Changing a minibinder against a bacterial ubiquinone biosynthesis O-methyltransferase

The target is a bacterial ubiquinone biosynthesis O-methyltransferase.

Target sequence: MSRFTTSLPARYFEDQYARDPDPWNFATSAYEHAKYAATLAALSRDRYAAALEVGCSIGVLTEALAARCDDVLGLDLTELALQQARARCQGLGHVRFARAQVPDEWPDGSFDLILLSEVVYFLDPGDVQRLAARVRRSLRPNGEVLLVHWTGTTHYPLSGDAAAEHFIAATGPFLHPLRQIDTDDYRLDLLAAAQQHDGQP

Starting binder: RRGRERVFSPADIGLWPALMREAQRIAREDDDFDRSAARLRAFYREYRRRLRARGLDNPDAARFLIRRALLYLRQQIAAR

Predicted structure:
Amino acid sequence: MSRFTTSLPARYFEDQYARDPDPWNFATSAYEHAKYAATLAALSRDRYAAALEVGCSIGVLTEALAARCDDVLGLDLTELALQQARARCQGLGHVRFARAQVPDEWPDGSFDLILLSEVVYFLDPGDVQRLAARVRRSLRPNGEVLLVHWTGTTHYPLSGDAAAEHFIAATGPFLHPLRQIDTDDYRLDLLAAAQQHDGQP
Amino acid sequence: RRGRERVFSPADIGLWPALMREAQRIAREDDDFDRSAARLRAFYREYRRRLRARGLDNPDAARFLIRRALLYLRQQIAAR
Repeated sequence: MSRFTTSLPARYFEDQYARDPDPWNFATSAYEHAKYAATLAALSRDRYAAALEVGCSIGVLTEALAARCDDVLGLDLTELALQQARARCQGLGHVRFARAQVPDEWPDGSFDLILLSEVVYFLDPGDVQRLAARVRRSLRPNGEVLLVHWTGTTHYPLSGDAAAEHFIAATGPFLHPLRQIDTDDYRLDLLAAAQQHDGQP
Repeated sequence: RRGRERVFSPADIGLWPALMREAQRIAREDDDFDRSAARLRAFYREYRRRLRARGLDNPDAARFLIRRALLYLRQQIAAR
């Protein structure tokens, strides 16, 4: 069994969705439903002005997150998944979706919540550094980042634990940890930005 | 480890940016990880000694923070 050493290419994900509209059973899995509930419960505030969800897939978590946000932008690299996400969130005027291969592509604007759910372990360590730089530029001064990662055995570039720890380290100059919750199957890490004045590094 | 929750206190949050500032300074000065790590650990031990003297030390949280700061230091040296 070989581990990927570089970030997973877009084709890996496109092939999954071409075979099955919900290849990981996000819509119907009791495990995923419980994890989405735990994700929302871990957030420190009842409401966010502008949330970014990286790796939104078919929009199941996005739809639930929308109730807590004035605006939500969901990113995924797979248009087949995004078609389902747009259909699922139809009628939610404050929810938008865009195709992006993160970290190479990143949206304009700023956010007070960035959610990285089950995405960082697909990246090699160099791409985690680039992701940290993208987050630094788009996270609002009082913003938060929530990490959610399965911690079981994989052949992805990073384990769930390594992905979370690499990201926390890379963002250390501007994010500090608030909470860490470890379960048998996944971990949640809540990080917060320090208050910053204009012109300060 | 698993099935645990950790909430970082204000004192823990104070240690973290201090470690980040020191790690950044060390990484600019020295490209050898082993020497740089030894310096960061020395700073960490002295900072914790001062926290203990004030009754503010949290050993479990501090151990997580130094591991993360050493990882950051390794990343910064590797990027040079």

All structures and outcomes here come from computation, and none has been measured in an experiment.

Round 1 changes the starting design, the first baseline, from R to N at position 1 and R to S at position 6. The binder's R1 only grazes target D182, while R6, in the binder's strand, makes a backbone hydrogen bond with target Q180. The variant ranks far worse and cannot be placed reliably on the target. Serine keeps the same backbone groups, so that bond alone does not explain the loss.

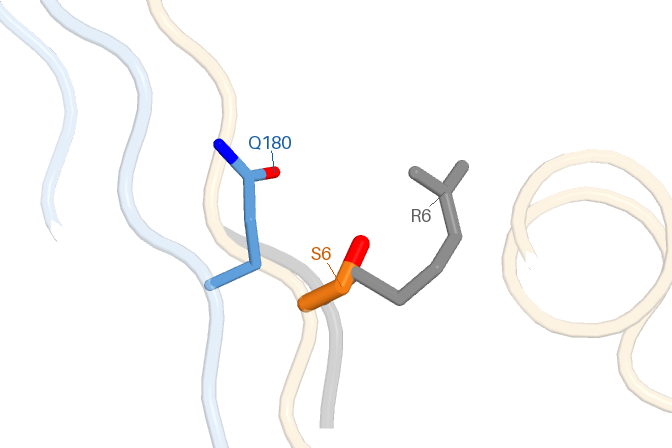
R to S at position 6 beside target Q180, with the old side chain gray, the new one orange and target residues blue. The close-ups each come from a single predicted structure, whose polar contacts are dashed; the text counts only contacts that most of the models share.

Round 2 tries G to I at position 3 and M to Y at position 20. Loop residue G3 bonds backbone to backbone with target D182, and M20, in the first helix, rests against target G172 and P173. This design ranks worse. Y20 keeps those neighbors and adds a hydrogen bond to the backbone of target A169, but I3 loses the D182 bond, and binder R2 and R68 let go of target D184 and Q180. The gains apparently do not offset the rearrangement.

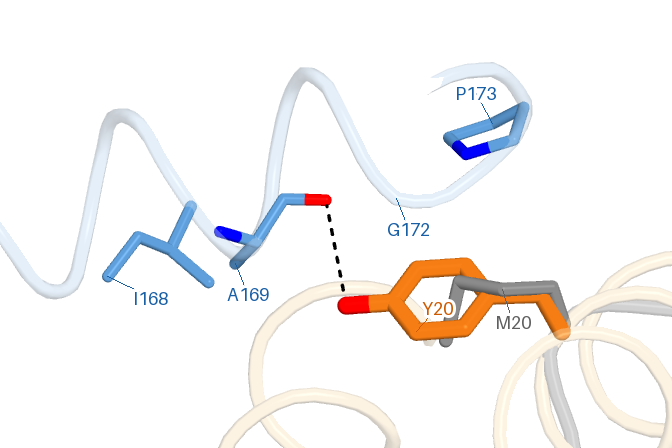
M to Y at position 20, with target I168, A169, G172 and P173.

Round 3 makes R to K at position 2 and F to R at position 8. The binder's R2 leans on target D184. F8, just past the strand, covers target P177 and L178 and bonds to the L178 backbone. A far weaker binder is expected, with no dependable binding arrangement. A charged group may sit poorly on this nonpolar patch, though the lysine could also contribute.

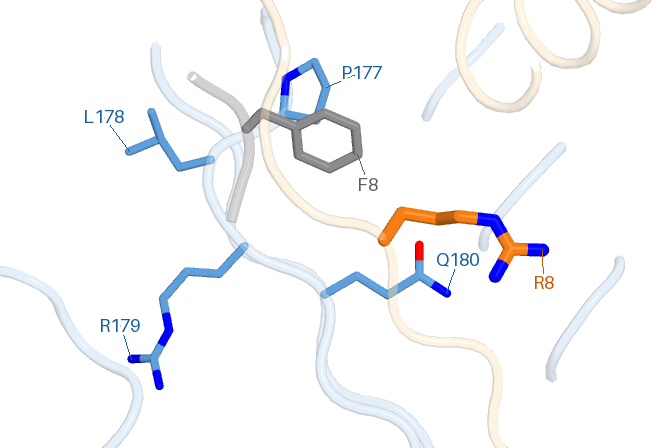
F to R at position 8, with target P177, L178, R179 and Q180.

In round 4, the changes are R to A at position 4 and M to L at position 20. Strand residue R4 pairs with the backbone of target D182, and M20 lies over target G172 and P173. The result ranks worse, and its position on the target is uncertain. Alanine favors strands less than arginine does, and branched leucine may fit less well than flexible methionine; either could matter.

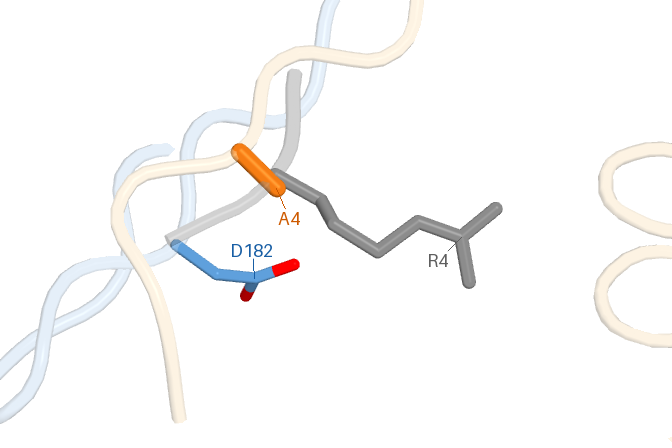
R to A at position 4, next to target D182.

Round 5 combines M to K at position 20 with Q to T at position 75. M20 touches target G172 and P173, while Q75, in the third helix, hydrogen-bonds to target Q129. Predicted binding is far weaker, and no clear placement emerges. Lysine brings charge to a nonpolar contact, and threonine is a poor helix former, so both are plausible causes.

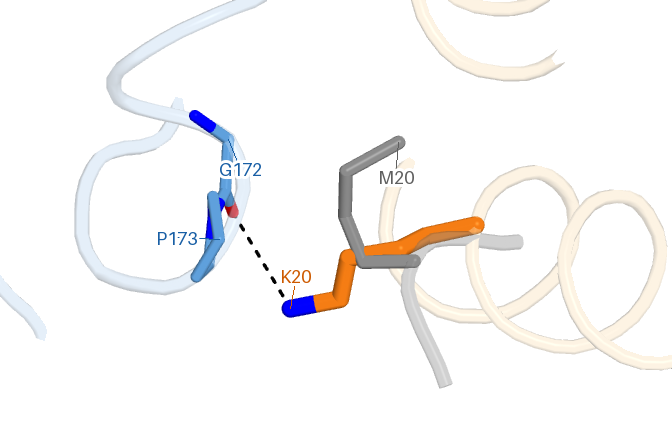
M to K at position 20, with target G172 and P173.

Round 6 brings W to N at position 16 and Q to Y at position 75. W16, in the first helix, nestles against target G172, H176 and P177 and hydrogen-bonds to the backbone of G172 and L175. Q75 bonds to target Q129. The pair ranks far worse, without a trustworthy model of the complex. Asparagine can donate hydrogen bonds but probably cannot replace tryptophan's broad ring, and tyrosine's share is unknown.

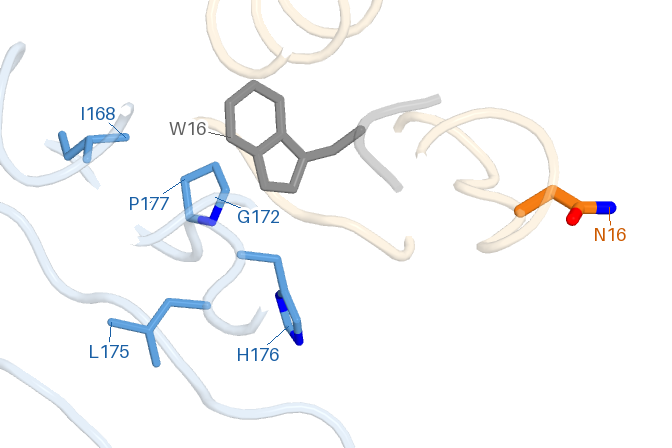
W to N at position 16, among target I168, G172, L175, H176 and P177.

Round 7 tests R to K at position 4 and L to S at position 71. R4 makes its backbone bond with target D182, and L71, in the third helix, lies along target E165, H166 and A169. The expected binding is much weaker, and the binder finds no convincing position. Lysine preserves the charge, which makes the loss of leucine's nonpolar bulk the likelier, though unproven, cause.

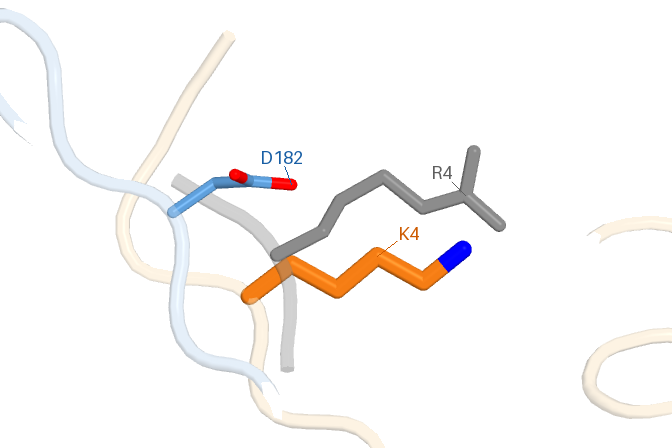
R to K at position 4, beside target D182.

Round 8 pairs W to S at position 16 with L to V at position 71. The binder's W16 sits by target G172, H176 and P177, and its L71 by target E165, H166 and A169. This variant ranks far worse, with its placement unresolved. Both side chains shrink, probably leaving gaps where the two binder helices meet the target.

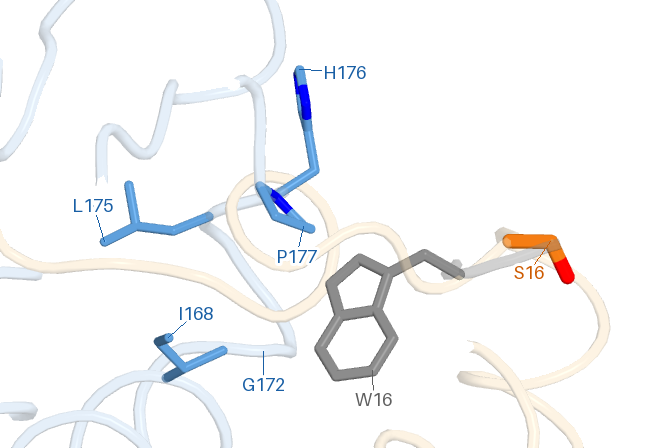
W to S at position 16, with target I168, G172, L175, H176 and P177.

Round 9 introduces F to N at position 8 and R to K at position 68. F8 covers target P177 and L178. R68, in the third helix, lies against target E165 and I168, forms a salt bridge with E165, bonds to Q180 and sits near the like-charged R187. The design ranks worse. K68 keeps the salt bridge, the hydrogen bond and the like-charged neighbor, whereas N8 makes no lasting target contact. Binder F64, L65 and K68 now touch P177, but seemingly do not make up for the phenylalanine.

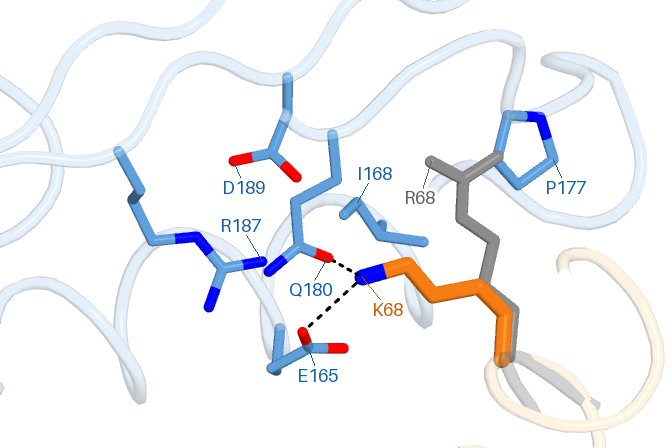
R to K at position 68, with target E165, I168, P177, Q180 and R187.

Round 10 makes I to V at position 13 and Q to F at position 76. I13, in the first helix, contacts target H176, and Q76, in the third, only brushes target Q129. The prediction is a far weaker binder with no well-defined placement. Valine may fall short of H176, or phenylalanine may be awkward at the polar edge, but these modest contacts hardly explain so large a drop.

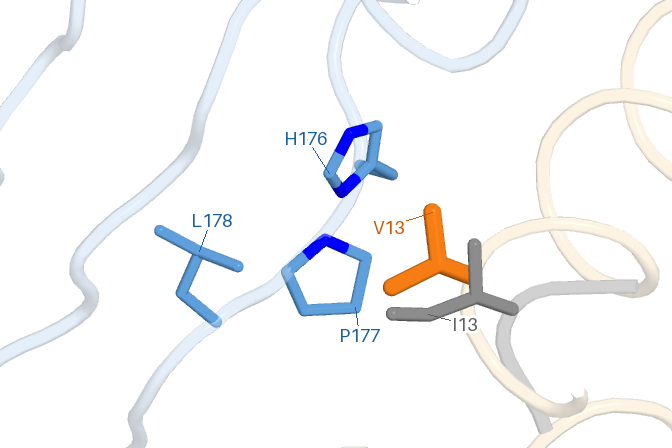
I to V at position 13, near target H176, P177 and L178.

Round 11 tries G to R at position 3 and A to R at position 79. G3 has its backbone bond with target D182, while A79, at the end of the third helix, has no consistent target contact. The variant ranks better and becomes the baseline, carrying both changes forward. R79 hydrogen-bonds to target Q129. R3 only skims target D182 and T183, but binder R1 now contacts target T151, bonds to the T183 backbone and forms a salt bridge with D182. These gains may outweigh the loss of binder R2's contact with D184 and R68's bond to Q180.

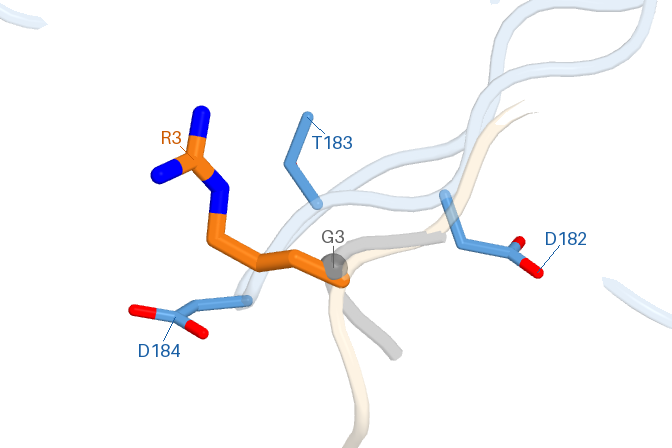
G to R at position 3, with target D182, T183 and D184.

In round 12, the changes are R to D at position 2 and F to I at position 8. The binder's R2 now only grazes target D182, and F8 spans target P177, L178 and R179. The outcome ranks far worse. I8 keeps P177 and L178, including the backbone bond, but not R179, and binder W16 loses touch with target I168. The smaller side chain may cost coverage, while the new aspartate brings negative charge toward the target's acidic D182 and D184.

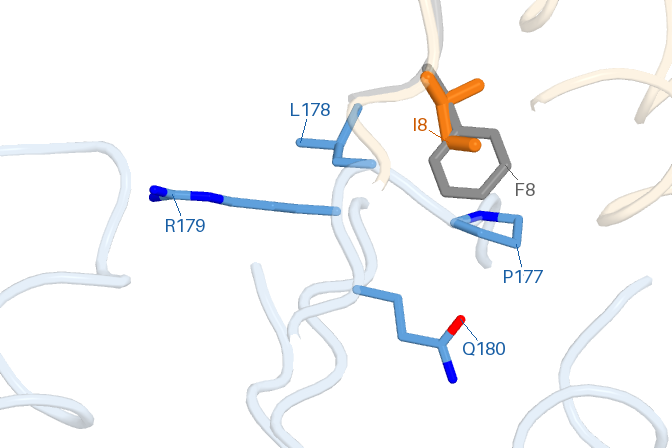
F to I at position 8, with target P177, L178, R179 and Q180.

Round 13 joins E to K at position 5 with F to M at position 8. Strand residue E5 touches target I181 and forms a salt bridge with target R179, and F8 lies across target P177 to R179. A weaker binder is predicted. K5 loses the salt bridge, and M8 holds P177 and L178 but not R179. Giving up that arginine on both sides probably costs more than binder R3 gains from a new salt bridge with target D184.

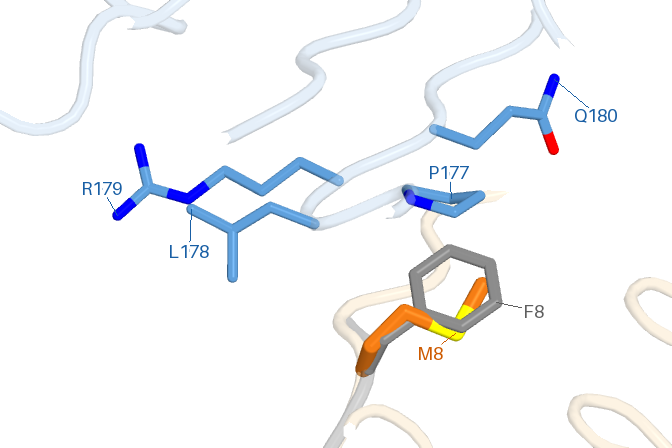
F to M at position 8, with target P177, L178, R179 and Q180.

Round 14 tests E to V at position 5 and Q to E at position 75. E5 is the salt-bridge partner of target R179, and Q75 bonds to target Q129. Together they rank worse. E75 keeps Q129 and adds a hydrogen bond to target H166, while V5 retains only the contact with target I181. The missing salt bridge, also lost in the previous round, is the likelier reason.

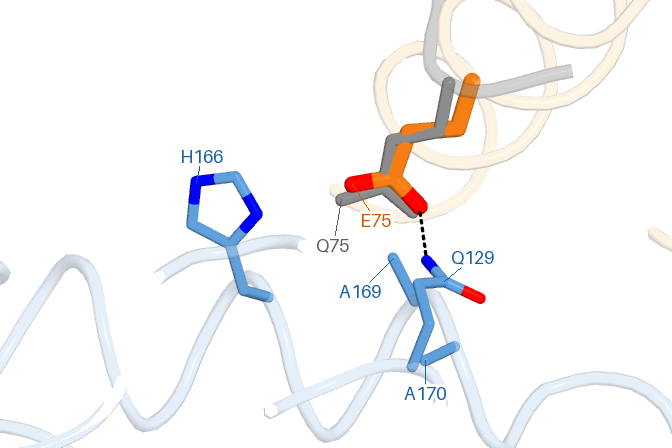
Q to E at position 75, with target Q129, H166, A169 and A170.

Round 15 makes L to E at position 71 and Q to R at position 75. L71 rests on target E165, H166 and A169, and Q75 reaches target Q129. Binding is expected to be far weaker, and the complex cannot be modelled with confidence. Glutamate at 71 replaces a nonpolar contact and may repel E165, while arginine could crowd the space beside Q129.

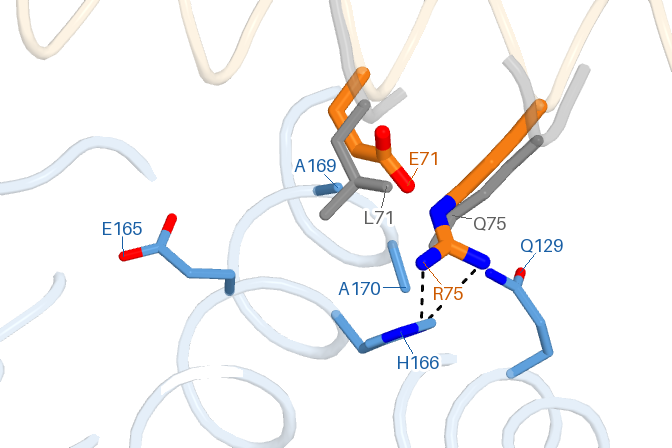
L to E at position 71 and Q to R at position 75, with target Q129, E165, H166 and A169.

Round 16 tries R to L at position 68 and Q to D at position 75. R68 touches target I168 and forms a salt bridge with E165, close to the target's positive R187. Q75 bonds to target Q129. This design ranks far better, and both changes enter the baseline. L68 still contacts E165 and I168, binder R67 takes over the salt bridge, and D75 keeps the Q129 bond. Leucine probably suits I168 and relieves repulsion from R187, which the lysine of round 9 would not do. Aspartate's contribution cannot be separated from it.

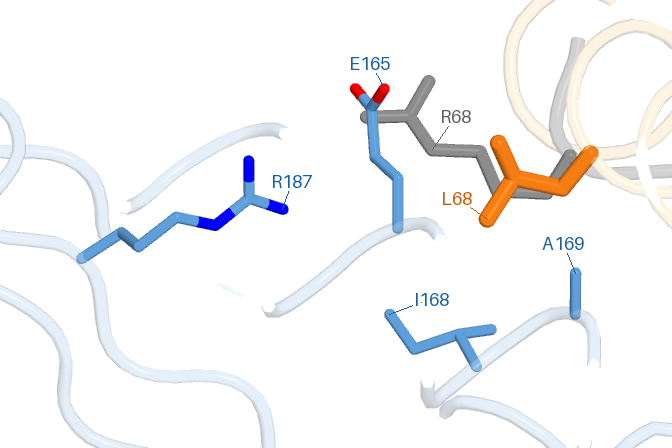
R to L at position 68, with target E165, I168, A169 and R187.

Round 17 makes R to G at position 3 and L to A at position 56. R3 lightly touches target I181, D182 and T183, and loop residue L56 has no regular target contact. The ranking is about the same, so the baseline stays. G3 recovers its backbone bond with D182, and A56 remains out of contact. Arginine at 3 thus appears dispensable here, hinting that position 79 mattered more in round 11.

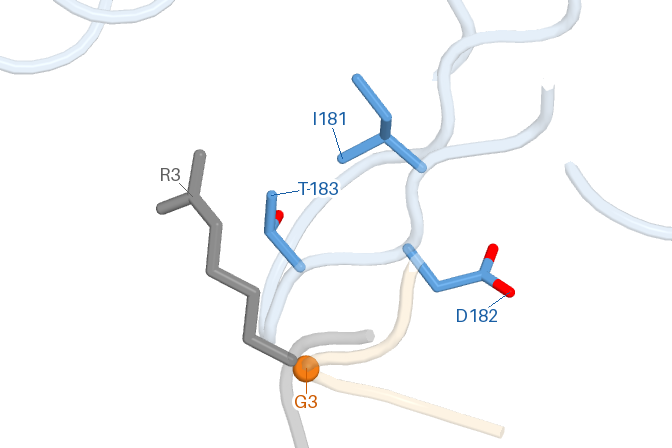
R to G at position 3, with target I181, D182 and T183.

Round 18 combines R to E at position 6 with Q to I at position 24. R6 now bonds to target Q180 through both backbone and side chain, while Q24, in the first helix, just brushes target P173. The variant is expected to be a weaker binder. I24 settles against P173, but E6 keeps only the backbone bond, binder F8 shifts from Q180 to R179, and W16 loses its bond to target G172. These losses may outweigh the added nonpolar contact.

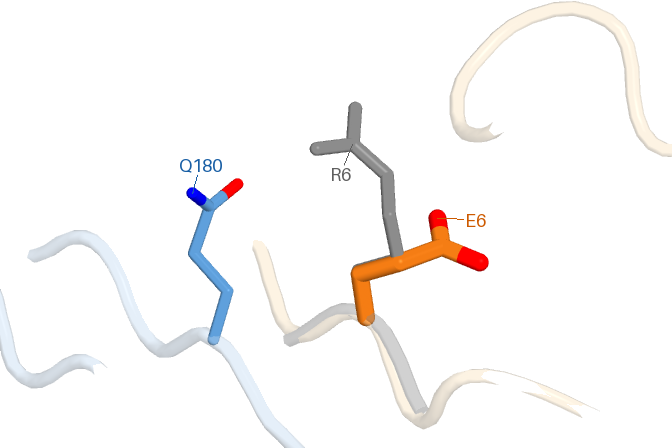
R to E at position 6, beside target Q180.

The best design overall comes from round 16 and ranks far better than the start, with a confidently predicted interface. It carries G to R at position 3, R to L at position 68, Q to D at position 75 and A to R at position 79, although neither new arginine is among its main target contacts.

Final binder: RRRRERVFSPADIGLWPALMREAQRIAREDDDFDRSAARLRAFYREYRRRLRARGLDNPDAARFLIRLALLYLRDQIARR

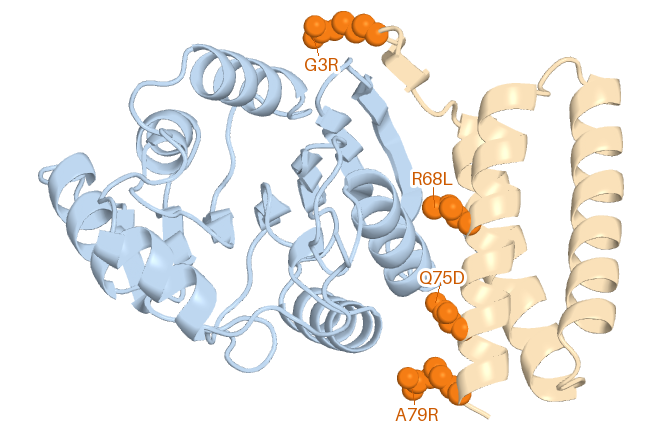
The final complex, with the target pale blue, the binder pale orange and the side chains that differ from the start as orange spheres.

Because the changes came in pairs, preferences at single positions remain inferences. The predictions favor a binder whose residues 4, 6 and 8 make backbone bonds with target D182, Q180 and L178. Along this stretch they favor a glutamate at 5 facing target R179, an arginine at 6 bonding to Q180, and an arginine at 1 by the target's acidic D161 and D182.

Over the target surface from I168 to L178, the predictions favor substantial nonpolar side chains: binder F8 on P177 and L178, I13 on H176, M20 on G172 and P173, and W16, which also bonds to the target backbone. In the third helix they favor L68 against target I168, L71 against H166 and A169, and the never-varied Y72 against A169 and P173. Binder R67 supplies the salt bridge to target E165, and a short acidic residue at 75 bonds to Q129. They disfavor small or polar replacements at 8, 16 and 71, loss of the negative charge at 5, and a positive charge at 68 beside the target's R187.